# Fitting a minibinder to an N-acetyltransferase

The site on this N-acetyltransferase from Chloroflexota mixes aromatic rings, exposed backbone and charges of both signs. A binder has to cover the nonpolar surfaces without leaving polar groups buried and unpaired. Every structure and binding effect described here comes from computation, and none has been measured.

Target: MLEIRPATFEEILNLRHEVLRAGRPLESAYYPGDESGAGAHWGAWSGGELAACVSLYTVEGPSTQLRGAATAPQWRNRGIGEALMRTAIAAWWADTSAPRDLWCNARVAAITLYERLGFIPEGERFEFPQVGPHQRMRWVAP

Starting binder: MSRYEELARELVRVAAENPRLAQFLGMVVERLARLSEREFERWWRRFESGDVSSEDLFVELALYFMGDDDLPR

Co-folded model of the target and the binder:
Amino acid sequence: MLEIRPATFEEILNLRHEVLRAGRPLESAYYPGDESGAGAHWGAWSGGELAACVSLYTVEGPSTQLRGAATAPQWRNRGIGEALMRTAIAAWWADTSAPRDLWCNARVAAITLYERLGFIPEGERFEFPQVGPHQRMRWVAP
Amino acid sequence: MSRYEELARELVRVAAENPRLAQFLGMVVERLARLSEREFERWWRRFESGDVSSEDLFVELALYFMGDDDLPR
């Protein structure tokens, strides 16, 4: 049974590291605000195992940035990551104290996933060295 | 010269040698100046140790500040 809930940084750090920063020091999986407890982290558990994670951050603007979406290899292609992100976005939207602006920097290869979640492209694509083309995307309330 | 200024100078040198990185220089230096003391200390120690090249450190800082890559599902 899939359980989706808020998570601590400590609960999601290893998965984020293994998927997004494999072969690098664990500290490379820290994002701004994590050490101060500012991030809002979410996880999806299947059978007691963490299958996917994502985080939301309040940044200057103010706005909310979604980053760190990761799904463990053995759990991919089951809709778990998408379900997790839909839940986290819905919770953010329901929190009337949160900044109403939600965005991400999506790899071009992932744009269609983010479009299904309600994001639209904003501005021009940009190239990030060693990683490839990216597209800033903004979430639009239904 | 402060540690921030010493690190920032090295990032400027890297950007001068790597045109593809230069586009991120302003953002990286600006955000580096806003880090808490604890966050800055972590990056400073990596810089000071020499365990990573200054070019690789620049890339890591740019990734840290710009936002993360999402993997396809």

The 73-residue binder meets the target through helices 2, 3 and 4 and a C-terminal tail. Each step makes one or more swaps in the reference, the best design so far, which begins as the starting binder.

## Helix 4 and the aromatic surfaces

Step 1 is Y64E. Assuming the binder acquires it, the complex is predicted to be far less stable. Tyr64, in helix 4, lies against the target's Tyr30, Tyr31 and Pro32, and its backbone hydrogen-bonds to target Arg67. With glutamate, no reliable bound arrangement emerges, probably because a carboxylate cannot replace a broad ring on this surface. Tyrosine stays.

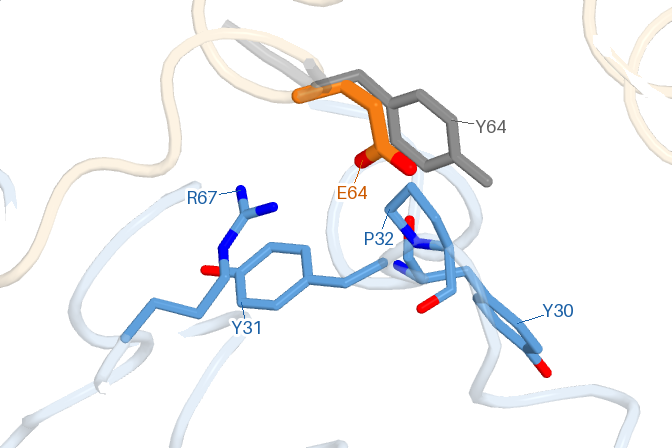
Y64E near target Tyr30, Tyr31, Pro32 and Arg67, with the old side chain gray, the new one orange and target residues blue. In every panel, a dashed line is a polar contact in that particular model; the text counts only contacts that most of the models share.

In step 2, the R20H+Q23E+R38Y+M66E variant is predicted to bind about as well as the reference. The binder's Met66, in helix 4, covers target Phe126 and Phe128. Glu66 instead leans on the target's Trp103 and forms a salt bridge with Arg136, keeping the backbone bond to Asn105 but losing that to Gln65. His20 and Tyr38 settle against target Pro129 and Glu35 respectively, while Glu23 stays peripheral. Gains and losses may cancel, and the set is dropped.

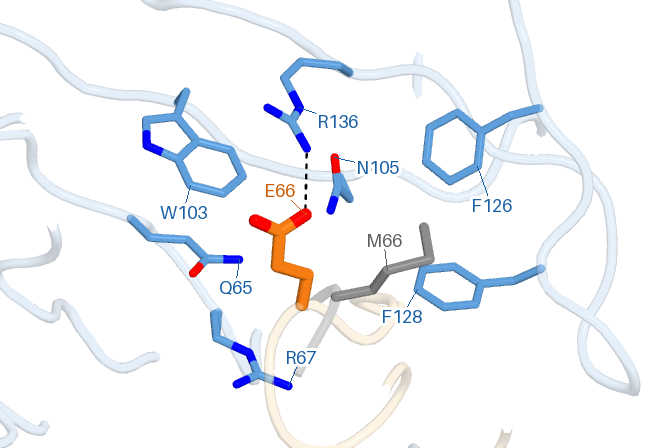
M66E among target Gln65, Arg67, Trp103, Asn105, Phe126, Phe128 and Arg136.

## Helix 3 and the tail

With E39N in place in step 3, predicted binding stays about level. Glu39, in helix 3, sits near the like charge of target Glu35, which asparagine only brushes. Removing that repulsion is apparently not enough, even with the binder's Leu71 newly resting on target Ala69, Met85 and Leu113. The reference stands.

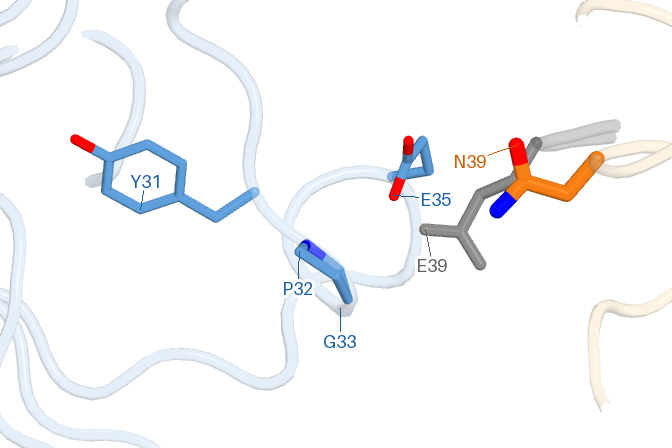
E39N beside target Tyr31, Pro32, Gly33 and Glu35.

Should the binder take on L71A in step 4, the complex is expected to be about as stable as before. Leu71, in the tail, only grazes target Leu20, Ala69 and Arg107, whereas alanine fits against the target's Leu113 and Tyr114. The larger side chain seems dispensable, but the swap is not kept.

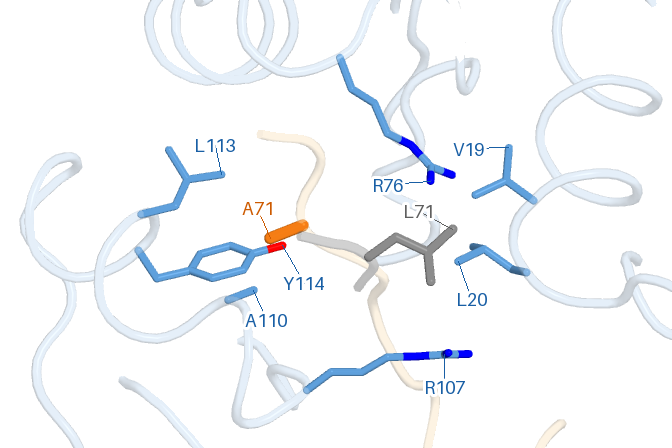
L71A near target Leu20, Arg107, Leu113 and Tyr114.

Step 5 gives A62G+L71D, modelled as a roughly equivalent binder and set aside. Glycine in helix 4 gives up most of Ala62's contact with target Phe128, and Asp71 is only loosely engaged. Meanwhile the binder's Asp69 hydrogen-bonds to target Tyr114, and the backbone of its Pro72 to target Thr71, which might offset the lost methyl group.

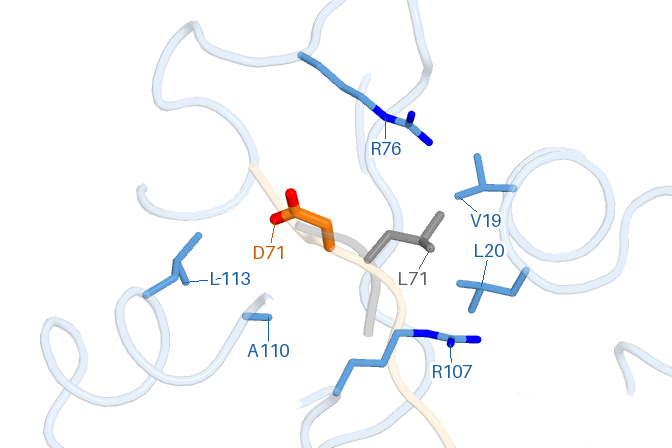
L71D near target Leu20, Arg107, Ala110 and Leu113.

With R31M+L71G in step 6, computed binding hardly moves. Arg31, in helix 2, just reaches target Pro32, and methionine finds no lasting partner. Gly71 skims the surface, while binder Asp69 gains a hydrogen bond to the backbone of target Ala69. Neither original side chain appears to bear much load, and the reference is unchanged.

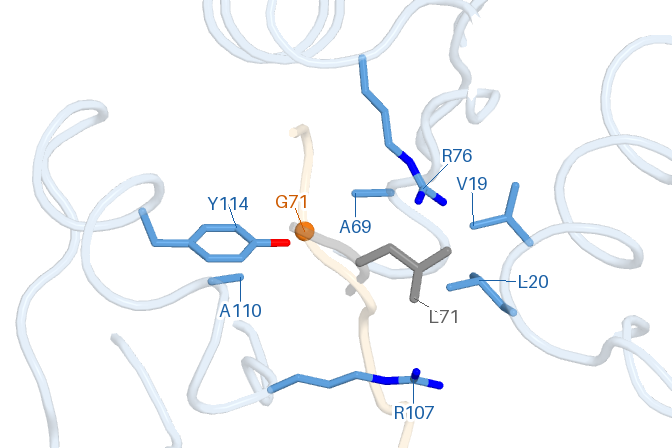
L71G near target Leu20, Ala69, Ala110 and Tyr114.

If the binder carries Q23G+D70N, as in step 7, the complex is predicted to keep about the same stability. Gln23, in helix 2, loses a faint contact with target Glu127. In the tail, Asp70 lightly touches a wider area than Asn70, which brushes only target Ala69 and Arg107. Such weak contacts probably cost little to give up. Neither swap is retained.

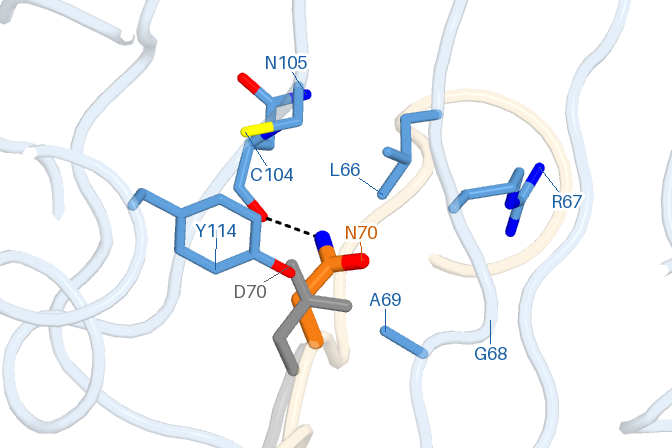
D70N near target Leu66, Arg67, Gly68, Ala69, Asn105 and Tyr114.

The R31W+E39Q+D70K+L71F variant of step 8 is a weaker predicted binder than the reference and is discarded. All four original side chains have only marginal or unfavorable contacts, yet the variant has no dependable pose. Lysine could be repelled by target Arg107, or the new rings could crowd the interface, but the cause cannot be assigned.

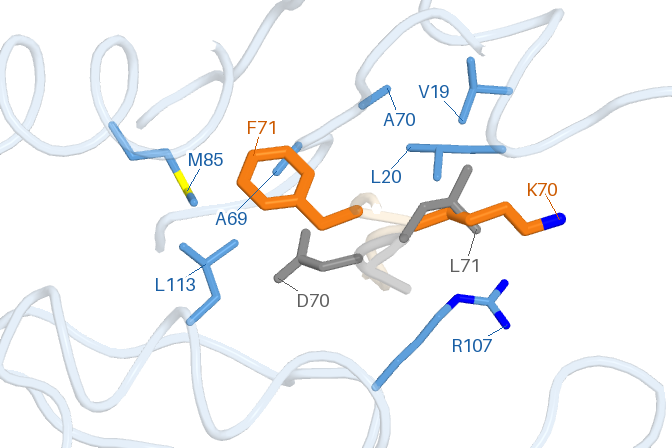
D70K+L71F near target Leu20, Ala69, Met85, Arg107 and Leu113.

Once R73E is in place in step 9, predicted binding remains about even. The binder's terminal Arg73 grazes target Thr71 and Asn77. Glutamate lies on the target's Leu113 and pairs with Arg116, but also approaches Glu82. Attraction and repulsion may balance, and arginine stays.

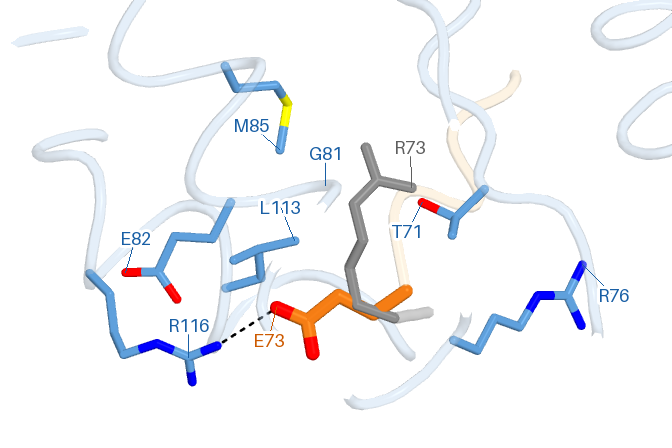
R73E near target Thr71, Glu82, Leu113 and Arg116.

Given R73Q in step 10, the complex is again expected to be about as stable as before. Gln73 makes a backbone-to-backbone hydrogen bond with target Asn77, and binder Pro72 bonds to target Thr71, as it also does in step 9. Positive, negative and neutral side chains fare alike, suggesting that the terminus contributes little. The reference holds.

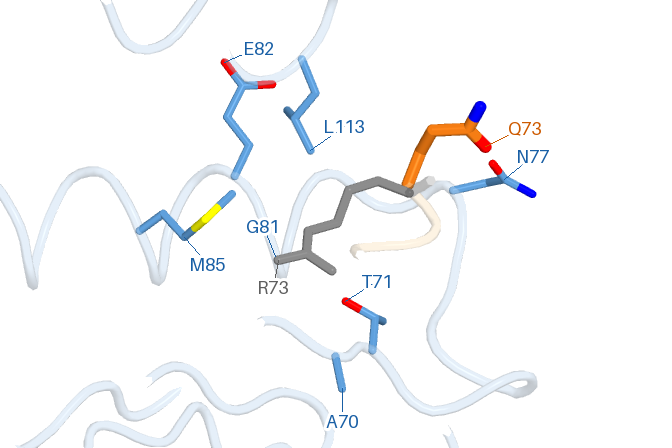
R73Q near target Thr71, Asn77, Glu82 and Leu113.

In step 11, the E39P variant is predicted to bind more strongly and becomes the reference. Proline removes the like charge beside target Glu35 and only brushes that residue, but so does asparagine. The accompanying bond from binder Pro72 to target Thr71 also appears in steps that bring no gain. Contacts therefore do not explain the result, though proline may usefully restrict the backbone in helix 3.

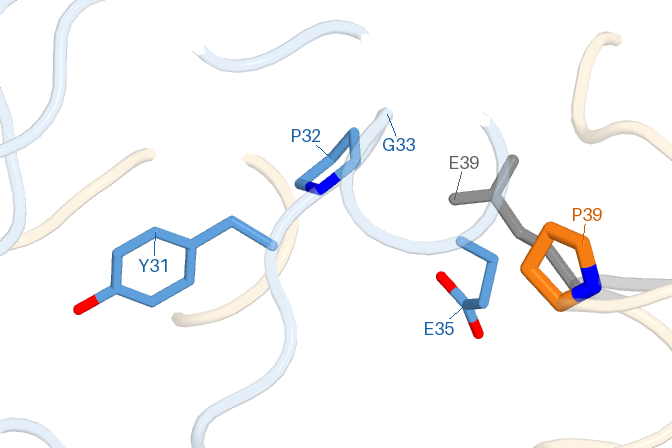
E39P beside target Tyr31, Pro32, Gly33 and Glu35.

With R20V+F24L+P39H+P72I in step 12, predicted binding falls. In helix 2, Val20 adds contact with target Glu127, while Leu24 shifts from the phenylalanine's partners, target Phe128 and Pro129, to Phe126 and Phe128. His39 merely skirts target Glu35, and binder Arg42 leaves target Tyr30. Ile72 trades the backbone bond to target Thr71 for nonpolar contact with Ala69, Ala70 and Met85. Losing the aromatic ring or either proline could be responsible, and all three stay.

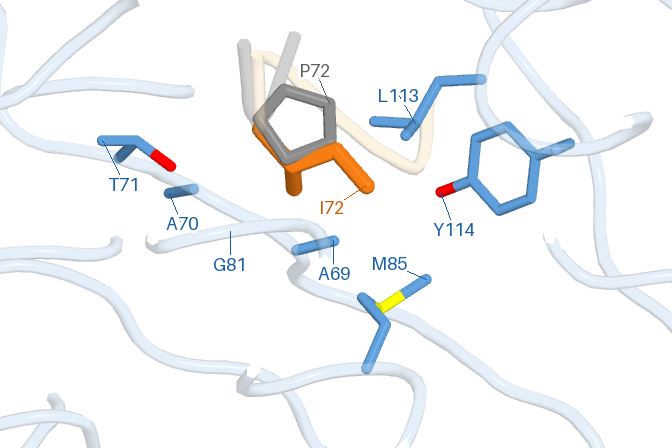
P72I near target Ala69, Ala70, Thr71 and Met85.

Assuming the binder acquires D69A+L71E in step 13, the complex is predicted to be more stable. Like the aspartate, binder Ala69 pairs its backbone with that of target Asn105, but it also nestles against the target's Cys104 and Tyr114 and makes a backbone hydrogen bond to the latter. Glu71 remains loosely held. Binder Asp68 loses its salt bridge with target Arg21 and gains a backbone pairing with target Gly68.

A small, uncharged residue at 69 plausibly lets the tail sit closer without burying a carboxylate. The tolerance of position 71 in earlier steps fits this reading, although neither swap is tested alone. Both enter the reference.

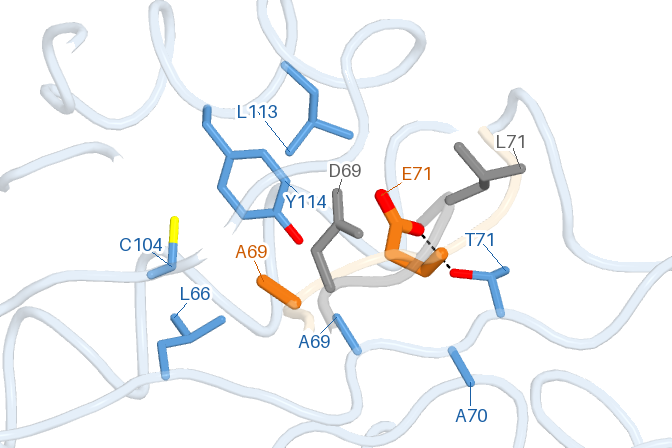
D69A+L71E near target Ala69, Thr71, Cys104 and Tyr114.

## The Gln130 loop and the tail's flanks

The R34Y+R46F+V59L+E60R variant of step 14 is predicted to be a far weaker binder. Binder Arg34, in helix 2, loses its salt bridge with target Glu60. The binder's own Glu60, in helix 4, loses its bridge with target Arg24, and the replacing arginine only grazes target Pro25. Neither Tyr34 nor Phe46 holds a contact, while Leu59 extends from target Gln130 to Pro129. The broken charge pairs are the likeliest cause, and the set is rejected.

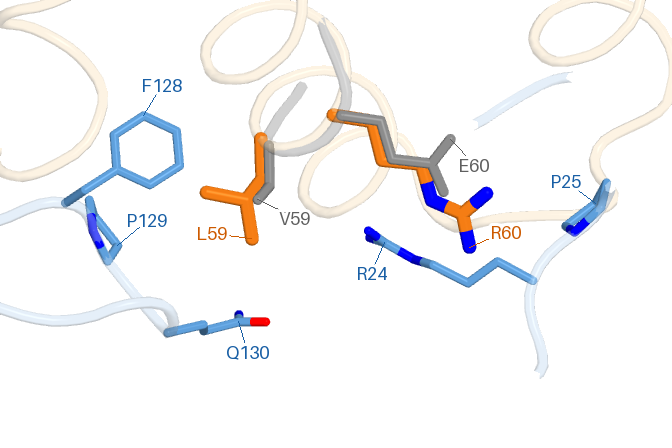
V59L+E60R near target Arg24, Pro25, Pro129 and Gln130.

With L21Y+Q23P+D56T+D68E in step 15, predicted binding rises, and the variant becomes the reference. Tyr21, in helix 2, keeps leucine's contact with target Pro129 and adds a hydrogen bond to target Gln130, a natural use of a ring bearing a hydroxyl. Pro23 and Thr56 give up faint contacts. Glu68 preserves the aspartate's salt bridge with target Arg107 and backbone pairing with target Gly68.

The backbones of binder Gly67 and Ala69 gain bonds to target Gln65 and Gly68 respectively, while Ala69's bond to target Tyr114 and Arg73's to target Asn77 disappear. The tyrosine and the reseated tail may both help, but their shares are unknown.

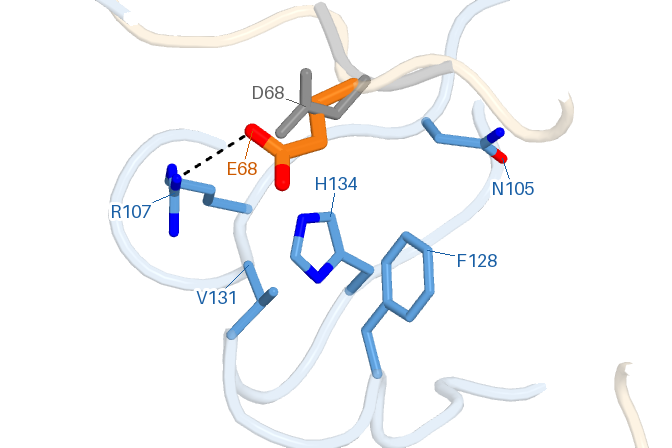
D68E near target Asn105, Arg107, Phe128, Val131 and His134.

If the binder takes on P72Q in step 16, the complex is expected to be less stable. Pro72 rests on target Met85 and Leu113, whereas glutamine only brushes target Arg107. Binder Arg42 and Phe65 also lose contact with target Tyr30 and Pro32 respectively, and Asp70 loses its backbone bond to target Tyr114. The compact, rigid proline probably helps position the tail, and it stays.

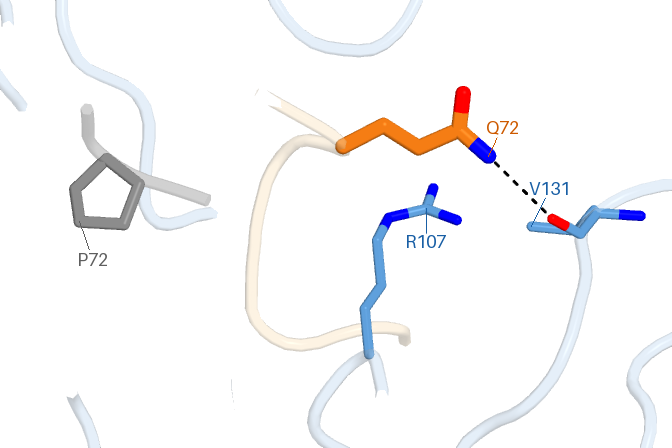
P72Q near target Arg107 and Val131, with the old binder laid onto the new pose.

## What the site asks of a binder

The best design is the reference from step 15, carrying L21Y+Q23P+E39P+D56T+D68E+D69A+L71E. It is predicted to bind far better than the start, with a confidently modelled interface.

Final binder: MSRYEELARELVRVAAENPRYAPFLGMVVERLARLSERPFERWWRRFESGDVSSETLFVELALYFMGEADEPR

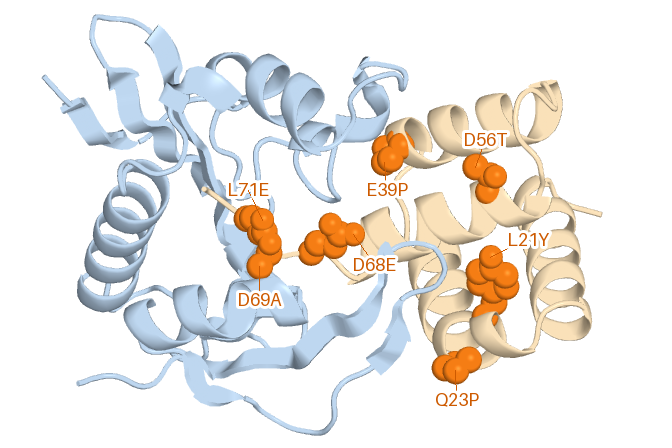
The whole final complex, with the target pale blue, the binder pale orange and side chains that differ from the start as orange spheres.

The predictions favor an aromatic residue at binder position 64, against target Tyr30, Tyr31 and Pro32. Binder Phe24, Ala62, Leu63 and Met66 cover target Phe128 and its neighbors, though 62 and 66 tolerate change in combination with other swaps. Tyr21 suits the target's Pro129 and Gln130, and proline is the preferred residue among those tried at 39.

In the tail, the modelled interface relies on backbone hydrogen bonds from positions 67 to 70, acids at 68 and 70 facing target Arg107, a small side chain at 69, and Pro72 against target Met85 and Leu113. Positions 23, 71 and 73 are comparatively permissive.

The predictions argue against glutamate at 64 and glutamine at 72. Less certainly, because the swaps come in groups, they discourage disturbing the charges of binder Arg34 and Glu60, or combining bulky rings at 31 and 71 with a positive charge at 70.